# Side-chain swaps in an antibody against an excisionase-family protein

The target was an excisionase-family DNA binding domain protein from Coriobacteriia: MSSVIEDLAALPRFLTVKETCAFLGVSASTVKRFVKSGDLRQWTPERGHRKITRDSVARLVGVDPACIPNRRKSTE

The starting binder was an antibody Fv: VH: QVQLVQSGAEVKKPGASVKVSCKASGYTYKADFIHWVRQAPGQGLEWMGYILLYGDDTKYNEKFKGKATMTSDTSASTAYMELSSLRSDDTAVYYCARPEYPPREYLAYWGQGTTVTVSS VL: DIVMTQSPSTLSASVGDRVTITCKASQSISSYLAWYQQKPGKAPKLLISDASSLESGVPSRFSGSGSGTEFTLTISSLQPDDFATYFCQQYRSLPLTFGQGTKLEIK

H: and L: mark heavy- and light-chain residues, numbered sequentially rather than by an antibody scheme; unprefixed residues are the target's. The site combined hydrophobic side chains (Val4, Phe23, Val26, Phe34, Leu60, Val61) with polar ones (Ser3, Asp7, Ser27, Thr30, Asp39), mostly on helices. All structures and outcomes here were computed, and none was tested experimentally. Each variant was built on, and compared with, the best design so far, called the baseline.

## 1. H:A31G

H:Ala31 in CDR-H1 rested against Leu60. With glycine there, predicted binding was much stronger, and this variant became the baseline. H:Gly31 formed a backbone-to-backbone hydrogen bond with Leu60, while H:Leu52 reached Phe34 and H:Tyr101 reached Asp7. Losing the methyl group may have let the loop settle closer.

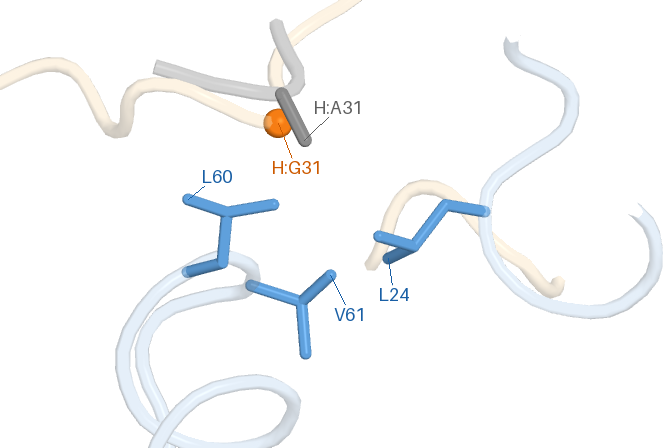
H:A31G beside Leu24, Leu60 and Val61, with the old side chain gray, the new orange and target residues blue. The close-ups each come from a single predicted structure, whose polar contacts are dashed; the discussion ignores those that don't recur across predictions.

## 2. H:E105R

H:Glu105 in CDR-H3 had no lasting target contact. Reversing its charge gave a much poorer predicted binder that could not be placed reliably. Direct contacts did not explain the loss.

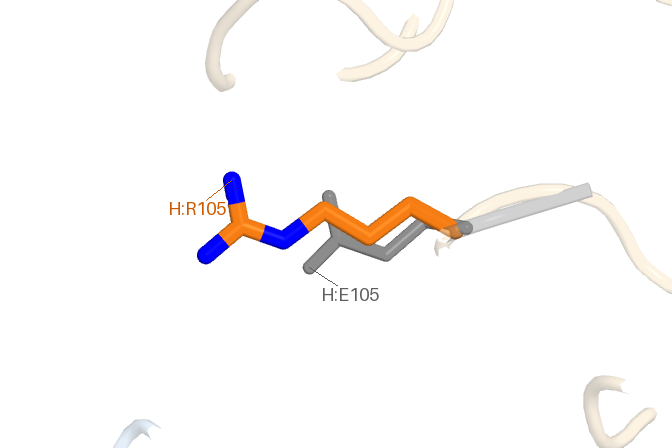
H:E105R laid onto the earlier pose, with no target residue near enough to draw.

## 3. H:G31A, H:D57S, H:P103L

H:Gly31 bonded to Leu60, H:Asp57 in CDR-H2 hydrogen-bonded to Ser27 and Thr30, and H:Pro103 in CDR-H3 lay against Phe23 and Val61. Predicted binding was far weaker. No dependable arrangement emerged, and no single swap could be blamed.

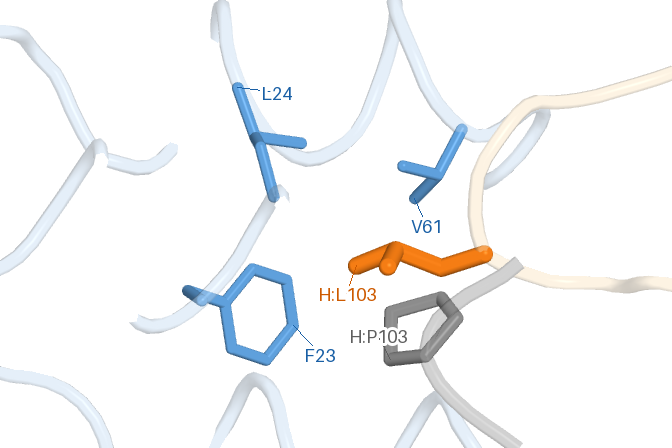
H:P103L with Phe23, Leu24 and Val61.

## 4. H:Y29L

H:Tyr29 in CDR-H1 leaned on Val61 and Gly62. Leucine made a much poorer predicted binder, with an uncertain placement. Hydrophobic character alone apparently could not replace tyrosine in this background.

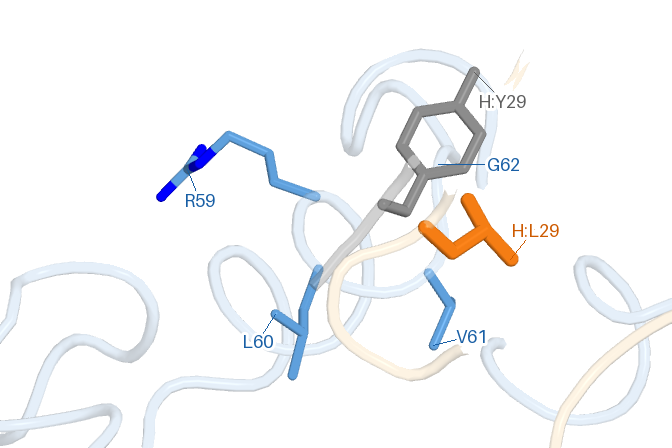
H:Y29L beside the stretch from Arg59 to Gly62.

## 5. H:Y29R

The same tyrosine, next to Val61 and Gly62, became a flexible, positively charged arginine. Predicted binding weakened sharply, and the complex had no reliable geometry. A charge may have been ill suited beside valine.

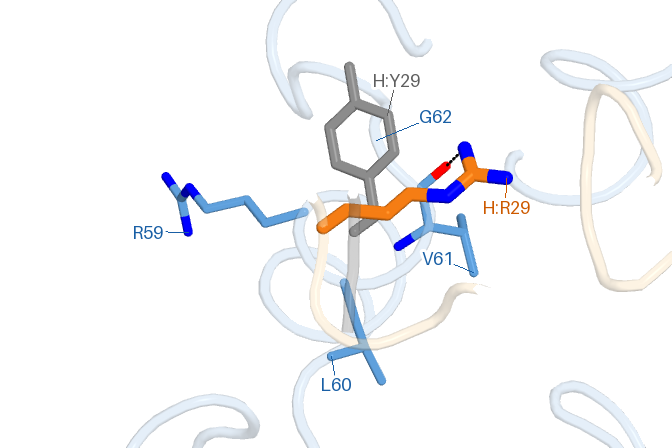
H:Y29R with Arg59, Leu60, Val61 and Gly62.

## 6. H:P102V

H:Pro102 in CDR-H3 touched Val61. The valine variant was a far poorer predicted binder. Valine only grazed Val4 and Val61, both neighbouring loop residues lost Val61, and H:Tyr101 also lost Asp7. The branched side chain may have distorted the loop.

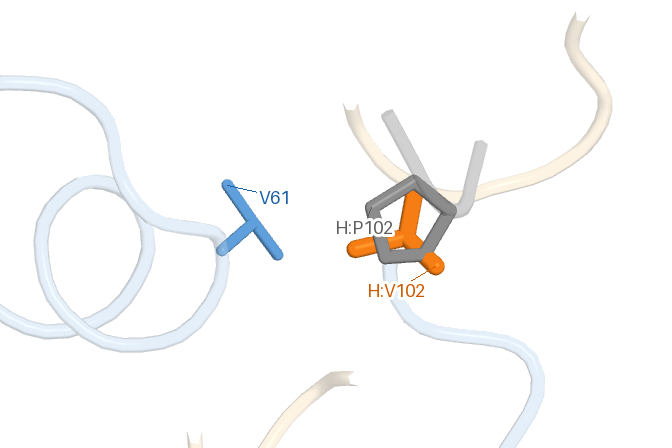
H:P102V next to Val61.

## 7. H:Y29H, H:F33K, H:R104H

H:Tyr29 contacted Val61 and Gly62, H:Phe33 in CDR-H1 covered Leu24 and Gly25, and H:Arg104 in CDR-H3 touched Ser3 and formed a salt bridge with Asp7. Together the swaps left predicted binding much weaker.

The new residues hydrogen-bonded to the Val61 backbone, the Leu24 backbone and Asp7, respectively. However, the salt bridge vanished, H:Tyr101 and H:Pro103 left Val61, and H:Tyr54 lost its bond to Arg33. The added polar contacts apparently could not repay those losses.

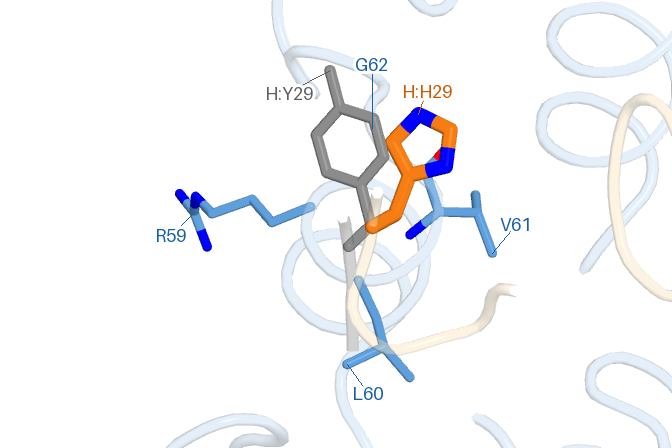
H:Y29H alongside Arg59 through Gly62.

## 8. H:Y29W

Tryptophan put a larger aromatic group where H:Tyr29 met Val61 and Gly62. The result was a much poorer predicted binder. No trustworthy placement was found, perhaps because the double ring was too bulky.

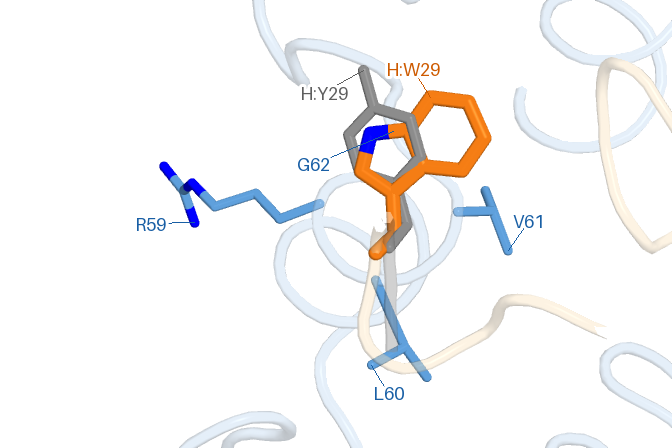
H:Y29W near Leu60, Val61 and Gly62.

## 9. H:D57A

H:Asp57 lay against Val26 and Thr30 and hydrogen-bonded to Thr30 and Ser27, including the latter's backbone. With alanine, predicted binding was far weaker and the binding geometry uncertain. A methyl group cannot accept hydrogen bonds, so losing that network was the likely cause.

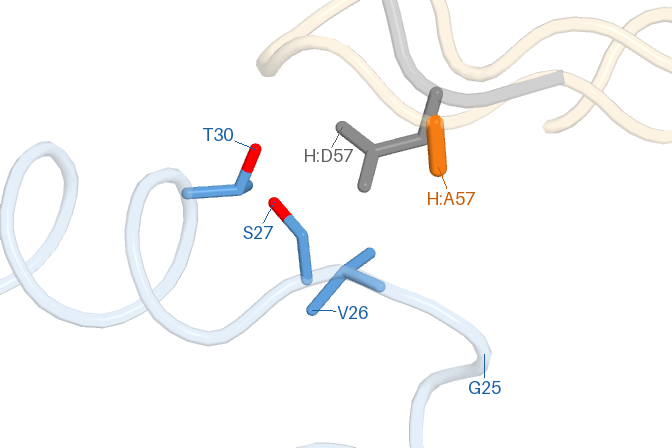
H:D57A laid onto the earlier pose, with Gly25, Val26, Ser27 and Thr30.

## 10. H:Y29L, H:P102A, H:E105R

H:Tyr29 touched Val61 and Gly62, H:Pro102 touched Val61, and H:Glu105 had no steady partner. This combination was a better predicted binder and became the baseline, with H:Gly31 retained.

H:Leu29 kept the tyrosine's partners, H:Ala102 made no stable contact, and H:Arg105 brushed Gly25. H:Lys30 and H:Gly31 lost Leu60, and H:Leu52 lost Phe34, so contacts did not explain the gain. Two of these swaps had been very harmful alone, suggesting that the positions were interdependent. H:P102A was never tried alone and could not be given the credit.

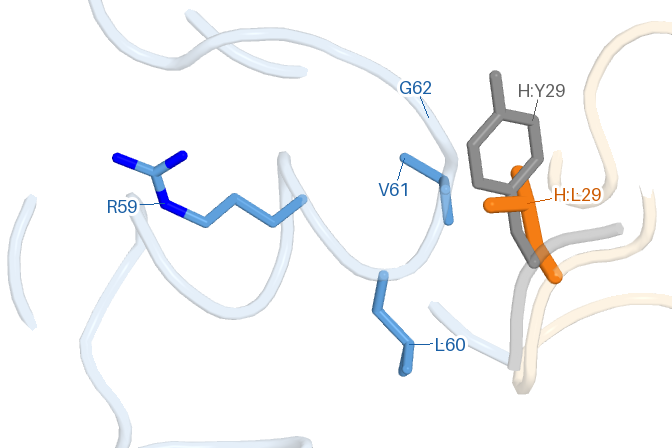
H:Y29L with Arg59 through Gly62.

## 11. H:P103R

H:Pro103 sat against Phe23 and Val61. Arginine weakened predicted binding. It kept Phe23 but lost Val61, although H:Lys30 regained Leu60. Compact, rigid proline probably fitted this nonpolar patch better.

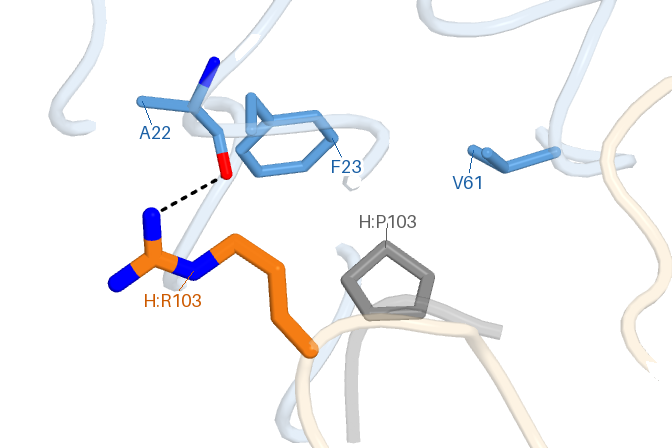
H:P103R among Ala22, Phe23 and Val61.

## 12. L:D50S

L:Asp50 in CDR-L2 hydrogen-bonded to Ser3, the light chain's only steady contact. Serine produced a far poorer predicted binder with no settled position. Being shorter and neutral, it may have been unable to maintain that bond.

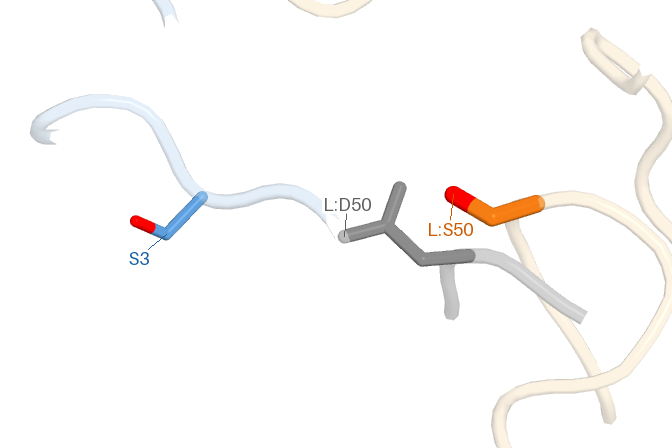
L:D50S beside Ser3.

## 13. H:L29V, H:L52P, H:R105K

H:Leu29 met Val61 and Gly62, H:Leu52 in CDR-H2 met Val26, and H:Arg105 skimmed Gly25. Predicted binding became much weaker.

H:Val29 kept both partners and added Leu60, and the H:Gly31 bond returned. Neither H:Pro52 nor H:Lys105 held a contact, and H:Tyr54 lost its bond to Arg33. Proline may have reshaped CDR-H2, though its effect was not isolated.

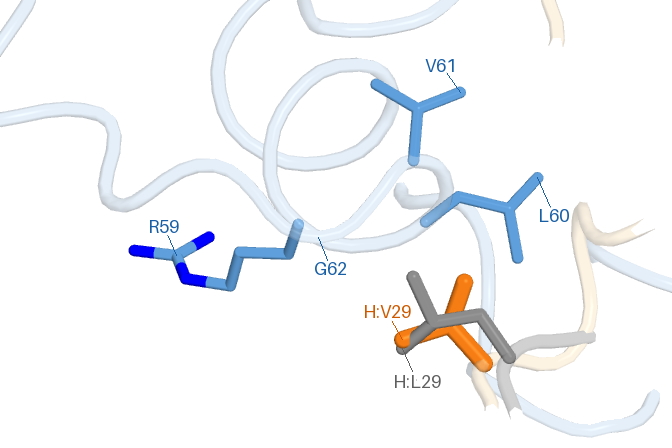
H:L29V near Leu60, Val61 and Gly62.

## 14. H:E100L

H:Glu100 in CDR-H3 had no regular target partner. Predicted binding was essentially unchanged, and the swap was not kept. Leucine also made no lasting contact, which probably explained the tolerance.

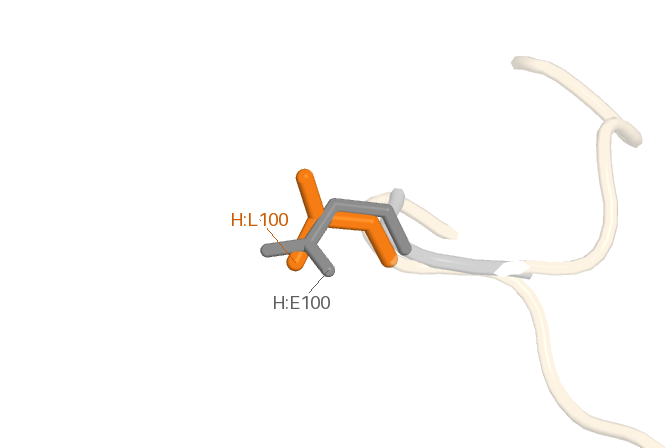
H:E100L, with no target residue close enough to show.

## 15. H:Y101V, H:R104H, L:D50S

H:Tyr101 in CDR-H3 lay against Val4 and Val61 and hydrogen-bonded to Asp7, H:Arg104 paired with Asp7, and L:Asp50 bonded to Ser3. The variant was a much poorer predicted binder and lacked a credible placement. L:D50S had been very damaging alone, so the cost of the other swaps remained unknown.

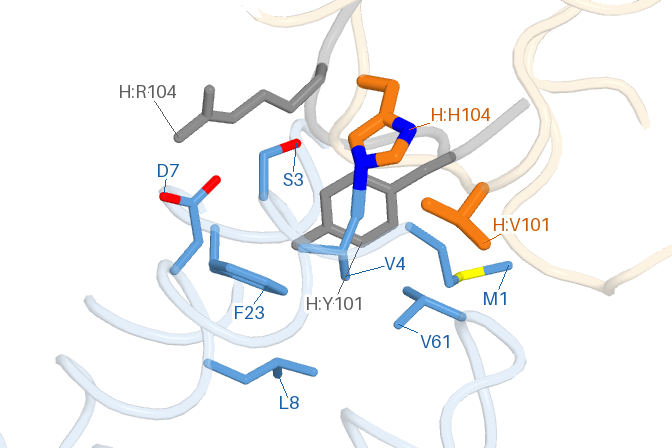
H:Y101V and H:R104H with target residues including Ser3, Val4, Asp7 and Val61.

## 16. H:L29Y, H:E100Q, L:E55Q

H:Leu29 contacted Val61 and Gly62, while H:Glu100 and CDR-L2's L:Glu55 had no steady partners. Predicted binding stayed about level, and the baseline stood. H:Tyr29 kept the same partners, H:Gln100 grazed Met1, and L:Gln55 remained unengaged. H:Lys30 and H:Gly31 regained Leu60, suggesting that those contacts were not decisive here.

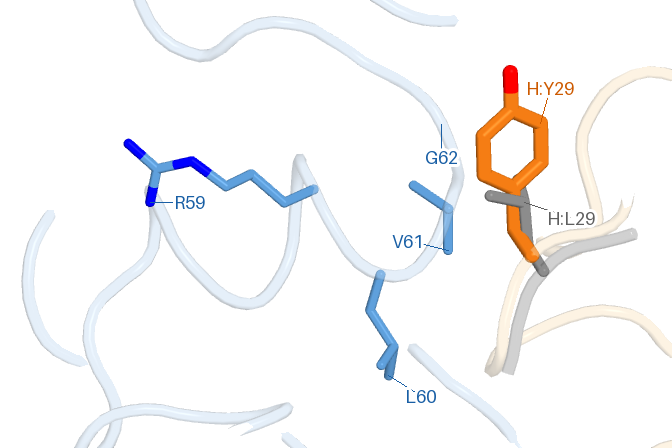
H:L29Y alongside Arg59 through Gly62.

## 17. H:Y54F, H:R104G, L:S53K

H:Tyr54 in CDR-H2 bonded through its backbone to Arg33, H:Arg104 engaged Ser3 and Asp7, and L:Ser53 in CDR-L2 had no stable contact. These swaps yielded a far poorer predicted binder.

H:Phe54 preserved the backbone bond, and L:Lys53 reached Met1 and Ser2. H:Gly104 held no contact, H:Arg105 took over the Asp7 salt bridge, and H:Pro103 left Phe23 and Val61 for Gly25. A shifted CDR-H3 plausibly contributed to the loss.

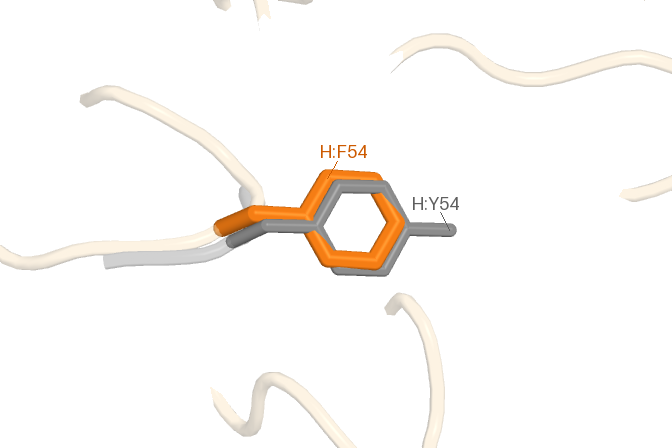
H:Y54F, with no target residue near enough to draw.

## 18. H:Y50R

H:Tyr50 in CDR-H2 made only glancing contact with Gly25. Predicted binding was weaker with arginine. It hydrogen-bonded to the Gly25 backbone, but H:Lys30 no longer rested against Phe34 and Asp39, and L:Asp50 lost Ser3. The local gain seemed to cost fit elsewhere.

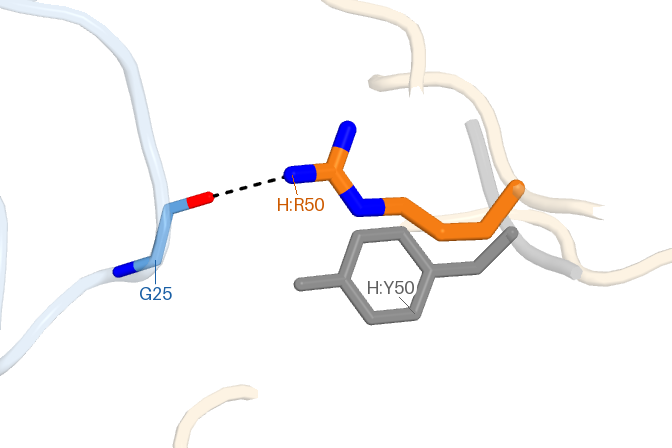
H:Y50R next to Gly25.

## What the predictions favored

Variant 10 was the best design, carrying H:Y29L, H:A31G, H:P102A and H:E105R: VH: QVQLVQSGAEVKKPGASVKVSCKASGYTLKGDFIHWVRQAPGQGLEWMGYILLYGDDTKYNEKFKGKATMTSDTSASTAYMELSSLRSDDTAVYYCARPEYAPRRYLAYWGQGTTVTVSS VL: DIVMTQSPSTLSASVGDRVTITCKASQSISSYLAWYQQKPGKAPKLLISDASSLESGVPSRFSGSGSGTEFTLTISSLQPDDFATYFCQQYRSLPLTFGQGTKLEIK

It was a far better predicted binder than the start, although its interface was modelled with only moderate confidence.

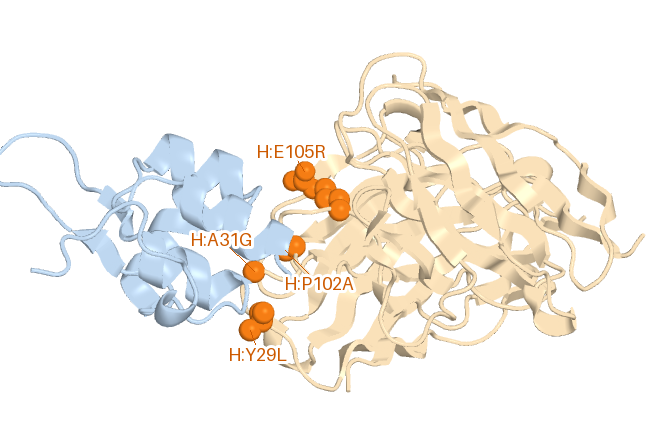
The final complex, with the target pale blue, the binder pale orange and side chains that differ from the start as orange spheres.

The predictions favored aspartates as hydrogen-bond acceptors at H:57, facing Ser27 and Thr30, and at L:50, facing Ser3. They also favored compact H:Pro103 against Phe23 and Val61, and glycine over alanine at H:31. Aromatic H:Tyr101 and positively charged H:Arg104 engaged Asp7, though neither was swapped alone.

Beside Val61 and Gly62, H:29 suited tyrosine, or leucine when accompanied by H:Ala102 and H:Arg105. The predictions argued against shortening either aspartate, against arginine at H:29, H:50 or H:103, and against tryptophan at H:29 or valine at H:102. Overall, they favored preserving hydrophobic packing and the existing polar anchors over adding hydrogen bonds at their expense.